Substitutions in an antibody Fv against a ParB/Sulfiredoxin domain protein

A tyrosine near the end of a helix, followed closely by a run of acidic loop residues, marks the site on this target, a ParB/Sulfiredoxin domain-containing protein from Actinomycetota. Nothing here has been measured: all structures and outcomes are computed predictions.

Target sequence: MAVKWLDDPEDHDYDAAADYLSMLAEEATVTATVNALKSAKPVYREAKDILRAARLALLPPDNPHVRSDVNKIGHGKKLSPILLVRGTPADALQIADGYHRVCASYLTDEDTAIPCRLVSWVPKA

Starting Fv: VH: QVQLVETGGGLVQPGGSLRLSCEASEIPFSSYRMTWVRQAPGKGLEWVSLITTEGYEFLSDSLKGRFTVSRDNSKNTMNLEMNSLRAGDTAVYYCARENRDYDNAMDVWGQGTTVTVSS VL: AIQLTQSPSSLSASVGDRVTITCQATHDLIFSRNWYQQKPGKAPKLLIYDISNLHTGVPSRFSGSGFGTTFTFTISSLQPEDIATYFCHQRYLVASIFGPGTKVEIK

Folding the sequences together gives this model.
Amino acid sequence: MAVKWLDDPEDHDYDAAADYLSMLAEEATVTATVNALKSAKPVYREAKDILRAARLALLPPDNPHVRSDVNKIGHGKKLSPILLVRGTPADALQIADGYHRVCASYLTDEDTAIPCRLVSWVPKA
Amino acid sequence: QVQLVETGGGLVQPGGSLRLSCEASEIPFSSYRMTWVRQAPGKGLEWVSLITTEGYEFLSDSLKGRFTVSRDNSKNTMNLEMNSLRAGDTAVYYCARENRDYDNAMDVWGQGTTVTVSS
Amino acid sequence: AIQLTQSPSSLSASVGDRVTITCQATHDLIFSRNWYQQKPGKAPKLLIYDISNLHTGVPSRFSGSGFGTTFTFTISSLQPEDIATYFCHQRYLVASIFGPGTKVEIK
């Protein structure tokens, strides 16, 4: 059974990404990086590769946020694409928005290609 | 020609431990989720555990803390470690392969290995 | 929690009869629903996956259908080799829920 995805992230997904990224970078850098995410074309990645690059664990089905995404999947609802920010090769990939959706997708069908928006940090000019 | 073979069953006392193995032949073992299902005498099928291709383990709620599942893709094996065994664990234990081509249904089953928990 | 019931629990029919087994789930989720055959002393064998798809090598006399919380399994013309117990199955993520089984015998 395939997980269904929206074509584009929603406005609140970008707001969530900005909130997350603000803990890692200054406001100007966050604003520029989120704007780059809004302009990025989709790429497709498997959940296992995203989690490994981010150095994050697979969250279990009883996690409340994972369960919420699982319930959407189980009722045929579409999930928002994942927002990703890459740093240097030494840095972990940042899942700026959608960590629980990645986990829910893995639990449903671990080989599913996940639509993502992937950009590098955009430095302040 | 895909074949799964379970080993390690036997007679064990309550409170004892046992390790079951499932060996796969003629498949790229690392590409498949693997499952343990048990069947008590005269009863139906009961899901025990699943292990993903990356080795994430999931167990039936009633078995968490007593059983663990693991896999070694280099040896084409999956293992079920059973601890604190009880009479209710008496069953034939099957390993099965889940196949994404058939919507993760269990398309290949072993012949089973019998675990008897008795004083 | 998701539970399955099956009806009937057992049946006896003549060769050539049409046999129908019904599985009822407590929840209407879109995860896969499958059917397995288990002959006496043997491991289960996949017959039908995702409600209505026949697994490779399964005779065309077997079929499945379903809607809502109900899915059914039909043998259009019962044969002697179809003596077995039949289990329905509901996938839920990594977990599997099985029905209690239906024993099919020949008169």
């Amino acid at each position: 059974m395939a997980v269904k995805w929206l074509d584009d992230p929603e406005d609140h997904d970008y707001d969530a990404a900005a909130d997350y990224l603000s803990m890692l970078a200054e406001e100007a850098t966050v604003t520029a990086t989120v704007n780059a995410l809004k302009s990025a074309k989709p790429v497709y990645r498997e959940a296992k590769d995203i989690l490994r690059a981010a150095r994050l664990a697979l969250l279990p089905p009883d996690n409340p946020h994972v369960r919420s995404d699982v319930n959407k999947i189980g009722h045929g609802k579409k999930l928002s694409p994942i927002l990703l920010v890459r740093g240097t090769p030494a840095d972990a990939l940042q899942i700026a928005d959608g960590y629980h959706r990645v986990c829910a997708s893995y639990l449903t069908d671990e080989d599913t290609a996940i639509p993502c928006r992937l950009v590098s940090w955009v430095p302040k000019a | 020609q895909v074949q799964l073979v379970e080993t390690g069953g036997g007679l064990v006392q309550p409170g004892g431990s046992l390790r079951l193995s499932c060996e796969a032949s003629e498949i790229p073992f690392s590409s498949y989720r693997m499952t343990w299902v048990r069947q008590a005498p005269g009863k139906g099928l009961e899901w025990v555990s699943l292990i993903t291709t990356e080795g994430y383990e999931f167990l039936s709620d009633s078995l968490k803390g007593r059983f663990t599942v693991s896999r070694d893709n280099s040896k084409n094996t999956m293992n079920l470690e059973m601890n604190s065994l009880r009479a209710g664990d008496t069953a034939v234990y099957y390993c099965a392969r889940e196949n994404r081509d058939y919507d993760n249904a269990m398309d290949v089953w072993g012949q089973g290995t019998t675990v008897t928990v008795s004083s | 929690a998701i539970q399955l019931t099956q009806s009937p629990s057992s049946l006896s029919a003549s060769v050539g009869d049409r046999v129908t087994i019904t599985c009822q789930a407590t929840h209407d989720l879109i995860f896969s629903r499958n059917w397995y055959q288990q002959k006496p002393g043997k491991a289960p064998k996949l017959l039908i996956y995702d409600i209505s798809n026949l697994h490779t090598g399964v005779p065309s006399r077997f079929s499945g259908s379903g809607f809502g919380t109900t899915f059914t399994f039909t043998i259009s013309s019962l044969q002697p080799e179809d003596i077995a117990t039949y289990f329905c199955h509901q996938r839920y993520l990594v977990a599997s829920i099985f029905g209690p089984g239906t024993k099919v015998e020949i008169k």

Residues are numbered sequentially along each chain. Binder residues carry VH or VL, and all others belong to the target. Each candidate is made from and compared with the parent, the best design so far.

1. Is VH R33Y/E54F with VL F31L/Y92F predicted to bind more tightly than the parent? VH Arg33 lies against Glu110, and VH Glu54 pairs with Lys48 and hydrogen-bonds to Tyr106. VL Phe31 touches Met1 and Gly74, while VL Tyr92 grazes Val70 and Asn71. No, far less tightly. The model cannot place this candidate reliably. Removing charged groups that face opposite charges may be responsible, though no substitution is isolated.

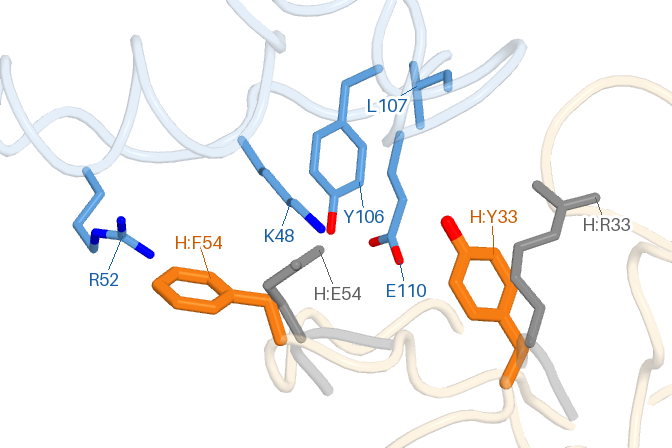
VH E54F and R33Y near Lys48, Tyr106 and Glu110, with old side chains gray, new ones orange and target residues blue. These views use one predicted model apiece and draw its polar contacts as dashes; the text counts only contacts that most of the models share.

2. Is VH E57Q/N104F predicted to bind less or more avidly? VH Glu57 has no lasting target contact, and VH Asn104, in CDR-H3, only brushes Thr108. More avidly, and this becomes the parent. VH Phe104 rests against Asp109, while VH Gln57 stays clear. The ring may cover more surface, and shedding an acid may suit this acidic site.

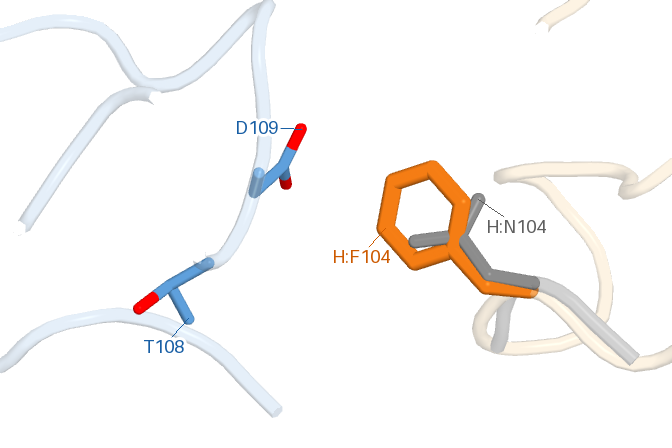
VH N104F beside Thr108 and Asp109.

3. What is the expected outcome of VH T53N/F58A with VL L29R/Y92H? VH Thr53 hydrogen-bonds to Glu110, and VH Phe58 covers Pro61 and Leu107. VL Leu29 touches Gly74 and His75, and VL Tyr92 grazes Val70 and Asn71. Probably diminished binding. VH Asn53 trades its side-chain bond to Glu110 for one to Asp111, VL Arg29 keeps only His75, and VH Ala58 falls short of the target. Uncovering the hydrophobic patch is a plausible cost.

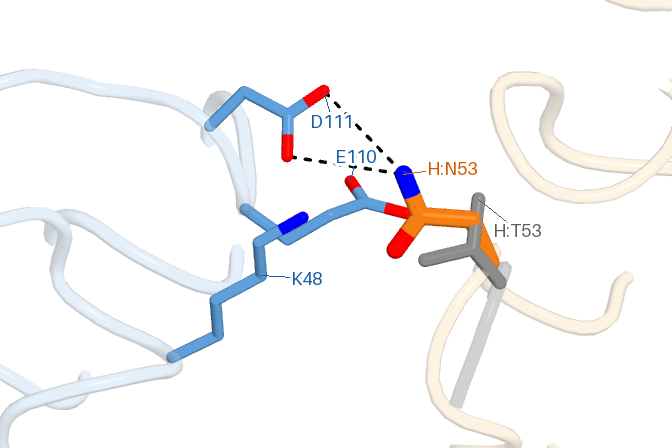
VH T53N beside Glu110 and Asp111.

4. Does VH R100S with VL I30V/L93I/V94Y tighten predicted binding? VH Arg100 forms a salt bridge with Asp109, and VL Ile30 touches Met1 and bonds to the Gly74 backbone. VL Leu93 meets Val70 and Leu107, which VL Val94 skims. No, it weakens it. VL Ile93 and VL Tyr94 both reach Pro61, but the salt bridge and backbone bond vanish, which likely outweighs the added packing.

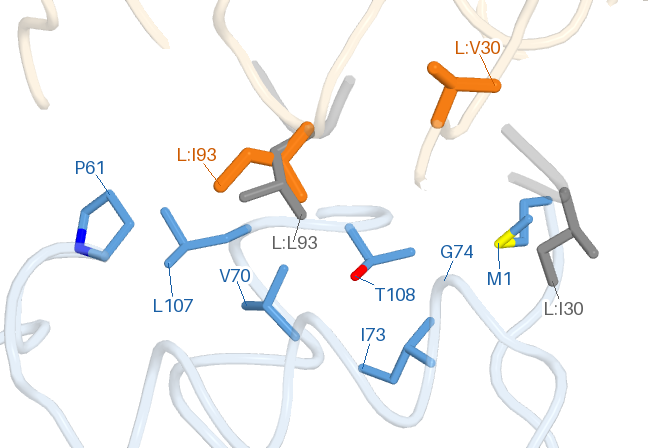
VL L93I and I30V among Met1, Pro61, Val70, Gly74 and Leu107.

5. Should VH E54D bind less or more avidly in the model? VH Glu54, in CDR-H2, touches Lys48 and hydrogen-bonds to Tyr106, close to the like charge of Glu110. More avidly, so it is carried forward. VH Asp54 keeps the same partners, so the contacts do not explain the gain. A shorter, less flexible side chain may cost less to hold in place.

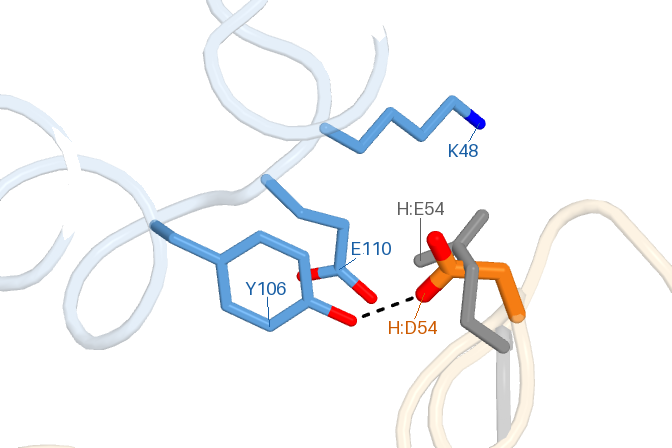
VH E54D among Lys48, Tyr106 and Glu110.

6. What is expected of VH F104I with VL L29M/F31L/V94N? VH Phe104 rests on Asp109. VL Leu29 touches Gly74 and His75, VL Phe31 covers Met1, Ile73 and Gly74, and VL Val94 skims Leu107. Probably much diminished binding. VH Ile104 leaves Asp109, VL Met29 shifts to Asn71, and VL Leu31 retains only a backbone bond with Met1. VL Ile30 also loses its bond to Gly74, suggesting that CDR-L1 is displaced.

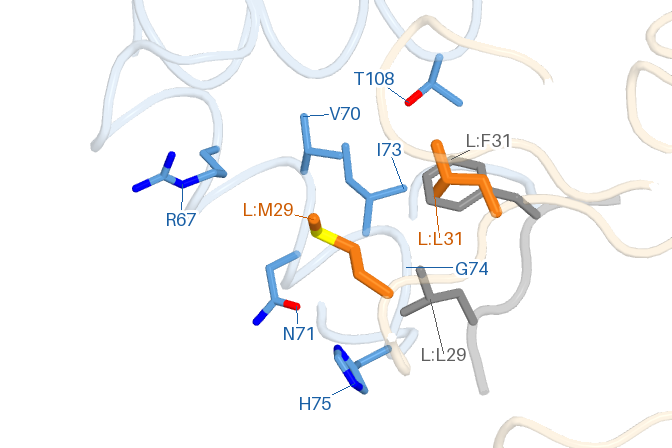
VL F31L and L29M near Val70, Asn71, Gly74 and His75.

7. Is VH T52E/F58S/F104G with VL I30N predicted to bind more tightly? VH Thr52 hydrogen-bonds to Tyr106, VH Phe58 covers Leu58 and Leu107, VH Phe104 meets Asp109, and VL Ile30 holds Met1 and Gly74. No, far less tightly. No dependable complex emerges. Stripping out aromatic rings while adding an acid near Glu110 could account for this.

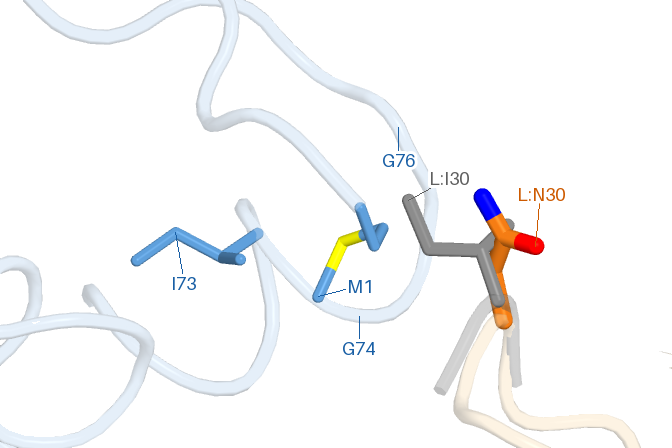
VL I30N near Met1 and Gly74, with the candidate overlaid on the parent's pose.

8. Would VH D103S with VL I30N be expected to bind less or more avidly? VH Asp103 hydrogen-bonds to the Met1 backbone, while VL Ile30 touches Met1 and bonds to Gly74. About equally avidly, and the parent stays. VH Ser103 only brushes Met1, but VL Asn30 preserves the Gly74 bond. That bond joins main-chain atoms, so it presumably does not require isoleucine.

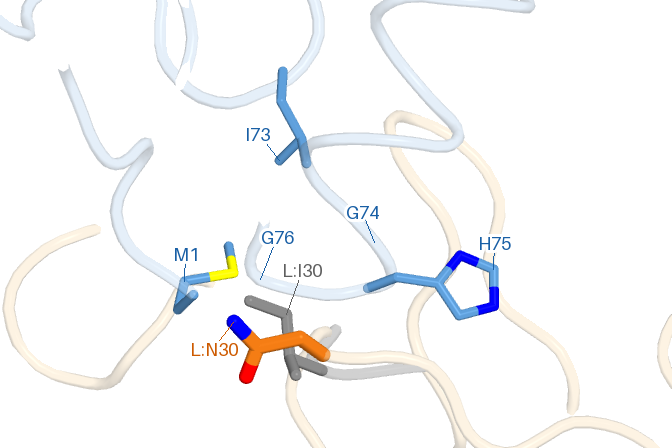
VL I30N beside Met1, Gly74 and His75.

9. What outcome is expected from VH T52D/T53I/D54E with VL D28S? VH Thr52 and VH Asp54 hydrogen-bond to Tyr106, VH Thr53 bonds to Glu110, and VL Asp28 grazes Gly74 and His75. Probably diminished binding. VH Glu54 gains a salt bridge with Lys48 but drops the Tyr106 bond. VH Asp52 puts negative charge beside Glu110, and VH Ile53 has no hydroxyl to offer it. Each may contribute.

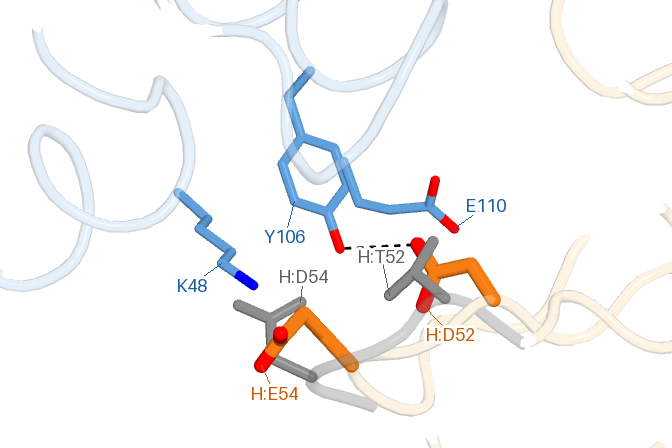
VH D54E and T52D among Lys48, Tyr106 and Glu110.

10. Does VH R33S bind more tightly in the prediction? VH Arg33, in CDR-H1, now forms a salt bridge with Glu110 and hydrogen-bonds to the backbone of Tyr106 and Leu107. No, far less tightly. VH Ser33 manages only a hydrogen bond to Glu110. Arginine's long, positive side chain probably serves both the acid and the carbonyls at the helix end, which serine cannot do.

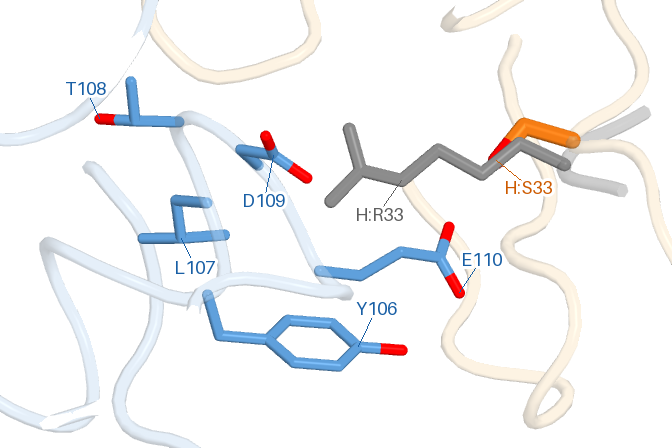
VH R33S near Tyr106, Leu107 and Glu110.

11. Is VH N99D predicted to bind less or more avidly? VH Asn99 sits in CDR-H3 without a persistent target contact. About equally avidly, so it is not kept. VH Asp99 also stays clear, and its charge is probably too distant to matter.

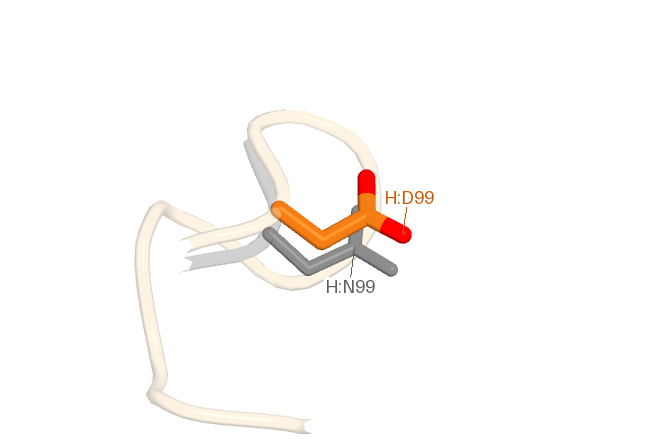
VH N99D, with no target residue near enough to draw.

12. What is the expected effect of VH D103G/F104I? VH Asp103 bonds to the Met1 backbone, and VH Phe104 lies against Asp109. Probably much diminished binding. VH Gly103 loses the target, and VH Ile104 merely grazes Met1 and Thr108. Since candidate 8 tolerates losing VH Asp103, the missing ring is the likelier cause, although glycine may also loosen the loop.

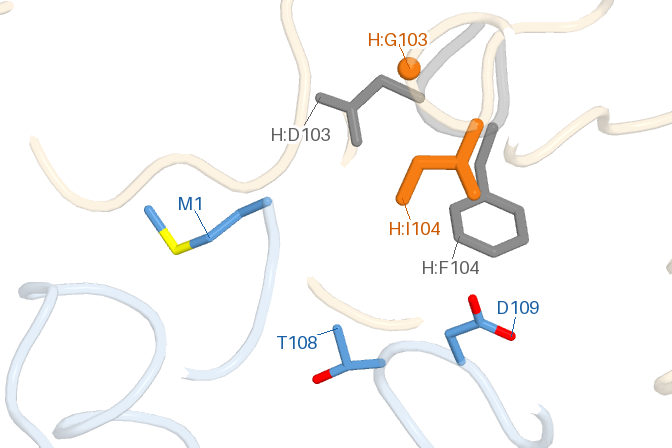
VH F104I and D103G near Met1, Thr108 and Asp109.

13. Is VH R33T predicted to bind more tightly? The parent's arginine links Glu110 with the backbone of Tyr106 and Leu107. No, far less tightly. Like serine, VH Thr33 hydrogen-bonds only to Glu110. A short, neutral hydroxyl side chain apparently cannot replace arginine's reach and charge.

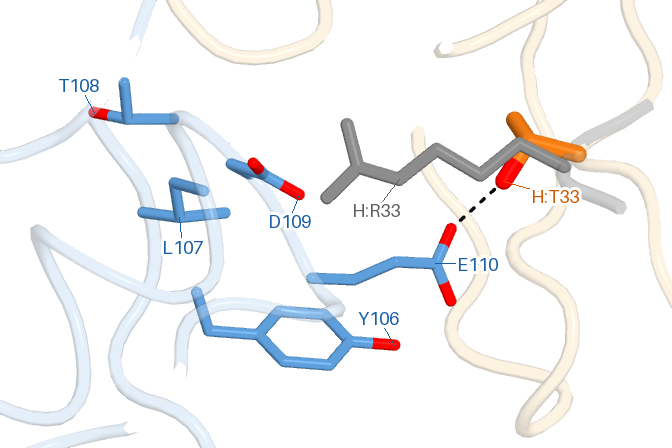
VH R33T near Tyr106, Leu107 and Glu110.

14. Does the model have VH F104K with VL F31Q binding less or more avidly? VH Phe104 meets Asp109, and VL Phe31 covers Met1, Ile73 and Gly74. Much less avidly. VH Lys104 bonds to the Thr108 backbone without pairing with Asp109, VL Gln31 only skims Met1, and VH Arg33 loses its backbone bonds. Flexible polar side chains seem poor replacements for this pair of rings.

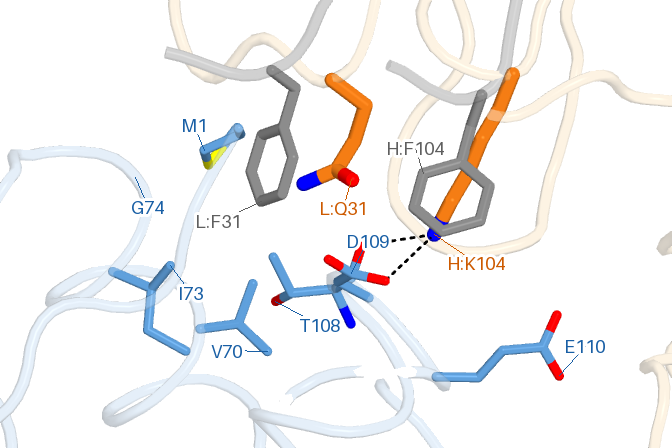
VL F31Q and VH F104K near Met1, Gly74, Thr108 and Asp109.

15. What is expected from VH T52S/T53S/Y102L with VL V94L? VH Thr52 and VH Thr53 hydrogen-bond to Tyr106 and Glu110 respectively, VH Tyr102 stays off the target, and VL Val94 skims Leu107. Probably diminished binding. The serines keep those bonds and VL Leu94 settles against Leu107, but VH Ser53 loses its packing with Glu110, and VH Arg33 shifts its backbone bonding to Thr108. The threonine methyl groups may help keep the fit snug.

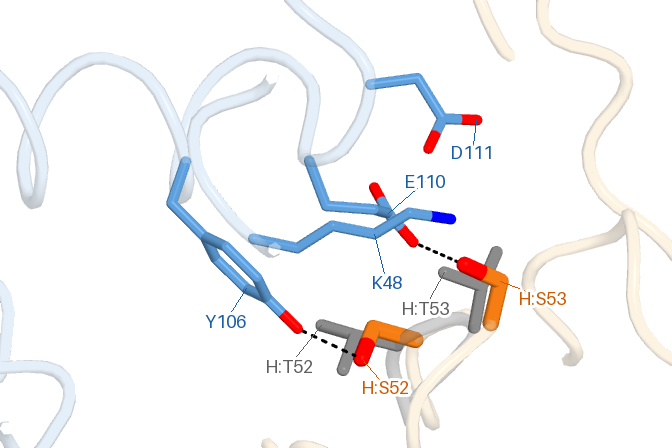
VH T53S and T52S beside Tyr106 and Glu110.

16. Is VH T52N/R100E/D103W/F104Y predicted to bind more tightly? VH Thr52 bonds to Tyr106, VH Arg100 to Asp109 and Thr112, and VH Asp103 to Met1, while VH Phe104 rests on Asp109. No, far less tightly. The model finds no trustworthy placement. Reversing a charge opposite the acidic loop is a likely cause, and the added bulk may contribute.

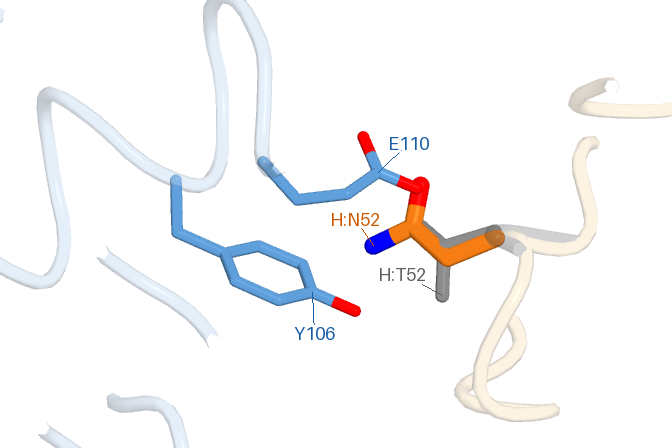
VH T52N near Tyr106 and Glu110, with the candidate overlaid on the parent's pose.

17. Is VH E98A/D103S with VL I30N/I51T expected to bind less or more avidly? VH Asp103 bonds to Met1, and VL Ile30 holds Met1 and Gly74. Neither VH Glu98 nor VL Ile51 keeps in touch with the target. More avidly, and it becomes the parent. VL Asn30 touches Met1 and bonds to the Gly74 backbone, while the other new residues stay clear. Comparison with candidate 8 points to VH E98A, VL I51T or both, perhaps through reduced negative charge or altered loop support.

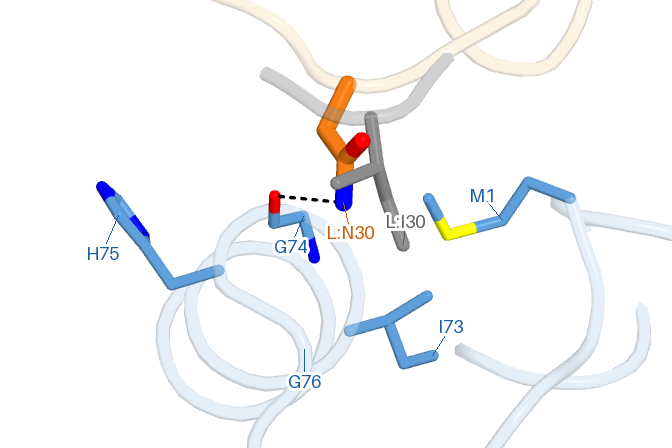
VL I30N beside Met1, Ile73 and Gly74.

Candidate 17 is the best overall, carrying VH E54D/E57Q/E98A/D103S/N104F and VL I30N/I51T. Its interface is modelled with confidence, and it is predicted to bind far better than the starting Fv.

Final Fv: VH: QVQLVETGGGLVQPGGSLRLSCEASEIPFSSYRMTWVRQAPGKGLEWVSLITTDGYQFLSDSLKGRFTVSRDNSKNTMNLEMNSLRAGDTAVYYCARANRDYSFAMDVWGQGTTVTVSS VL: AIQLTQSPSSLSASVGDRVTITCQATHDLNFSRNWYQQKPGKAPKLLIYDTSNLHTGVPSRFSGSGFGTTFTFTISSLQPEDIATYFCHQRYLVASIFGPGTKVEIK

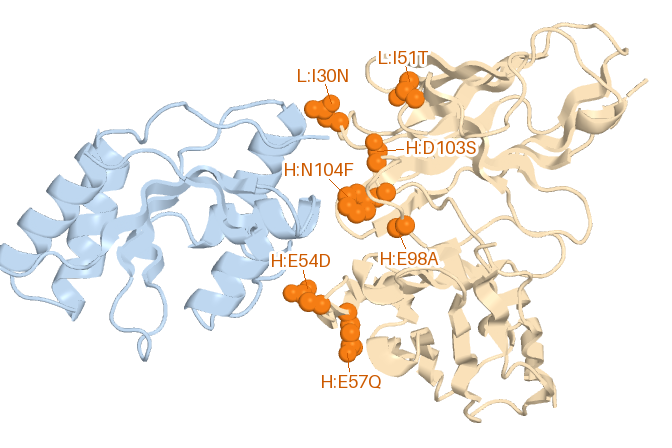
The final complex, with the target pale blue, the binder pale orange and side chains that differ from the start as orange spheres.

The predictions favor a binder built around the stretch from Tyr106 to Asp111. The clearest preference is for arginine at VH 33, reaching both Glu110 and the helix backbone. Aspartate does better than glutamate at VH 54, beside Tyr106. Evidence from combined substitutions supports threonines at VH 52 and 53 for hydrogen bonding, with arginine at VH 100 and phenylalanine at VH 104 facing Asp109.

The neighboring nonpolar surface appears to suit large hydrophobic side chains: VH Tyr56 and VH Phe58 over Leu58, Tyr106 and Leu107, and VL Leu93 against Pro61, Val70 and Leu107. At VL 30, either isoleucine or asparagine can maintain a bond to Gly74, and VL 31 is best left as phenylalanine.

The predictions argue against shortening VH Arg33, removing the interface rings, or placing new acids directly opposite Asp109 and Glu110.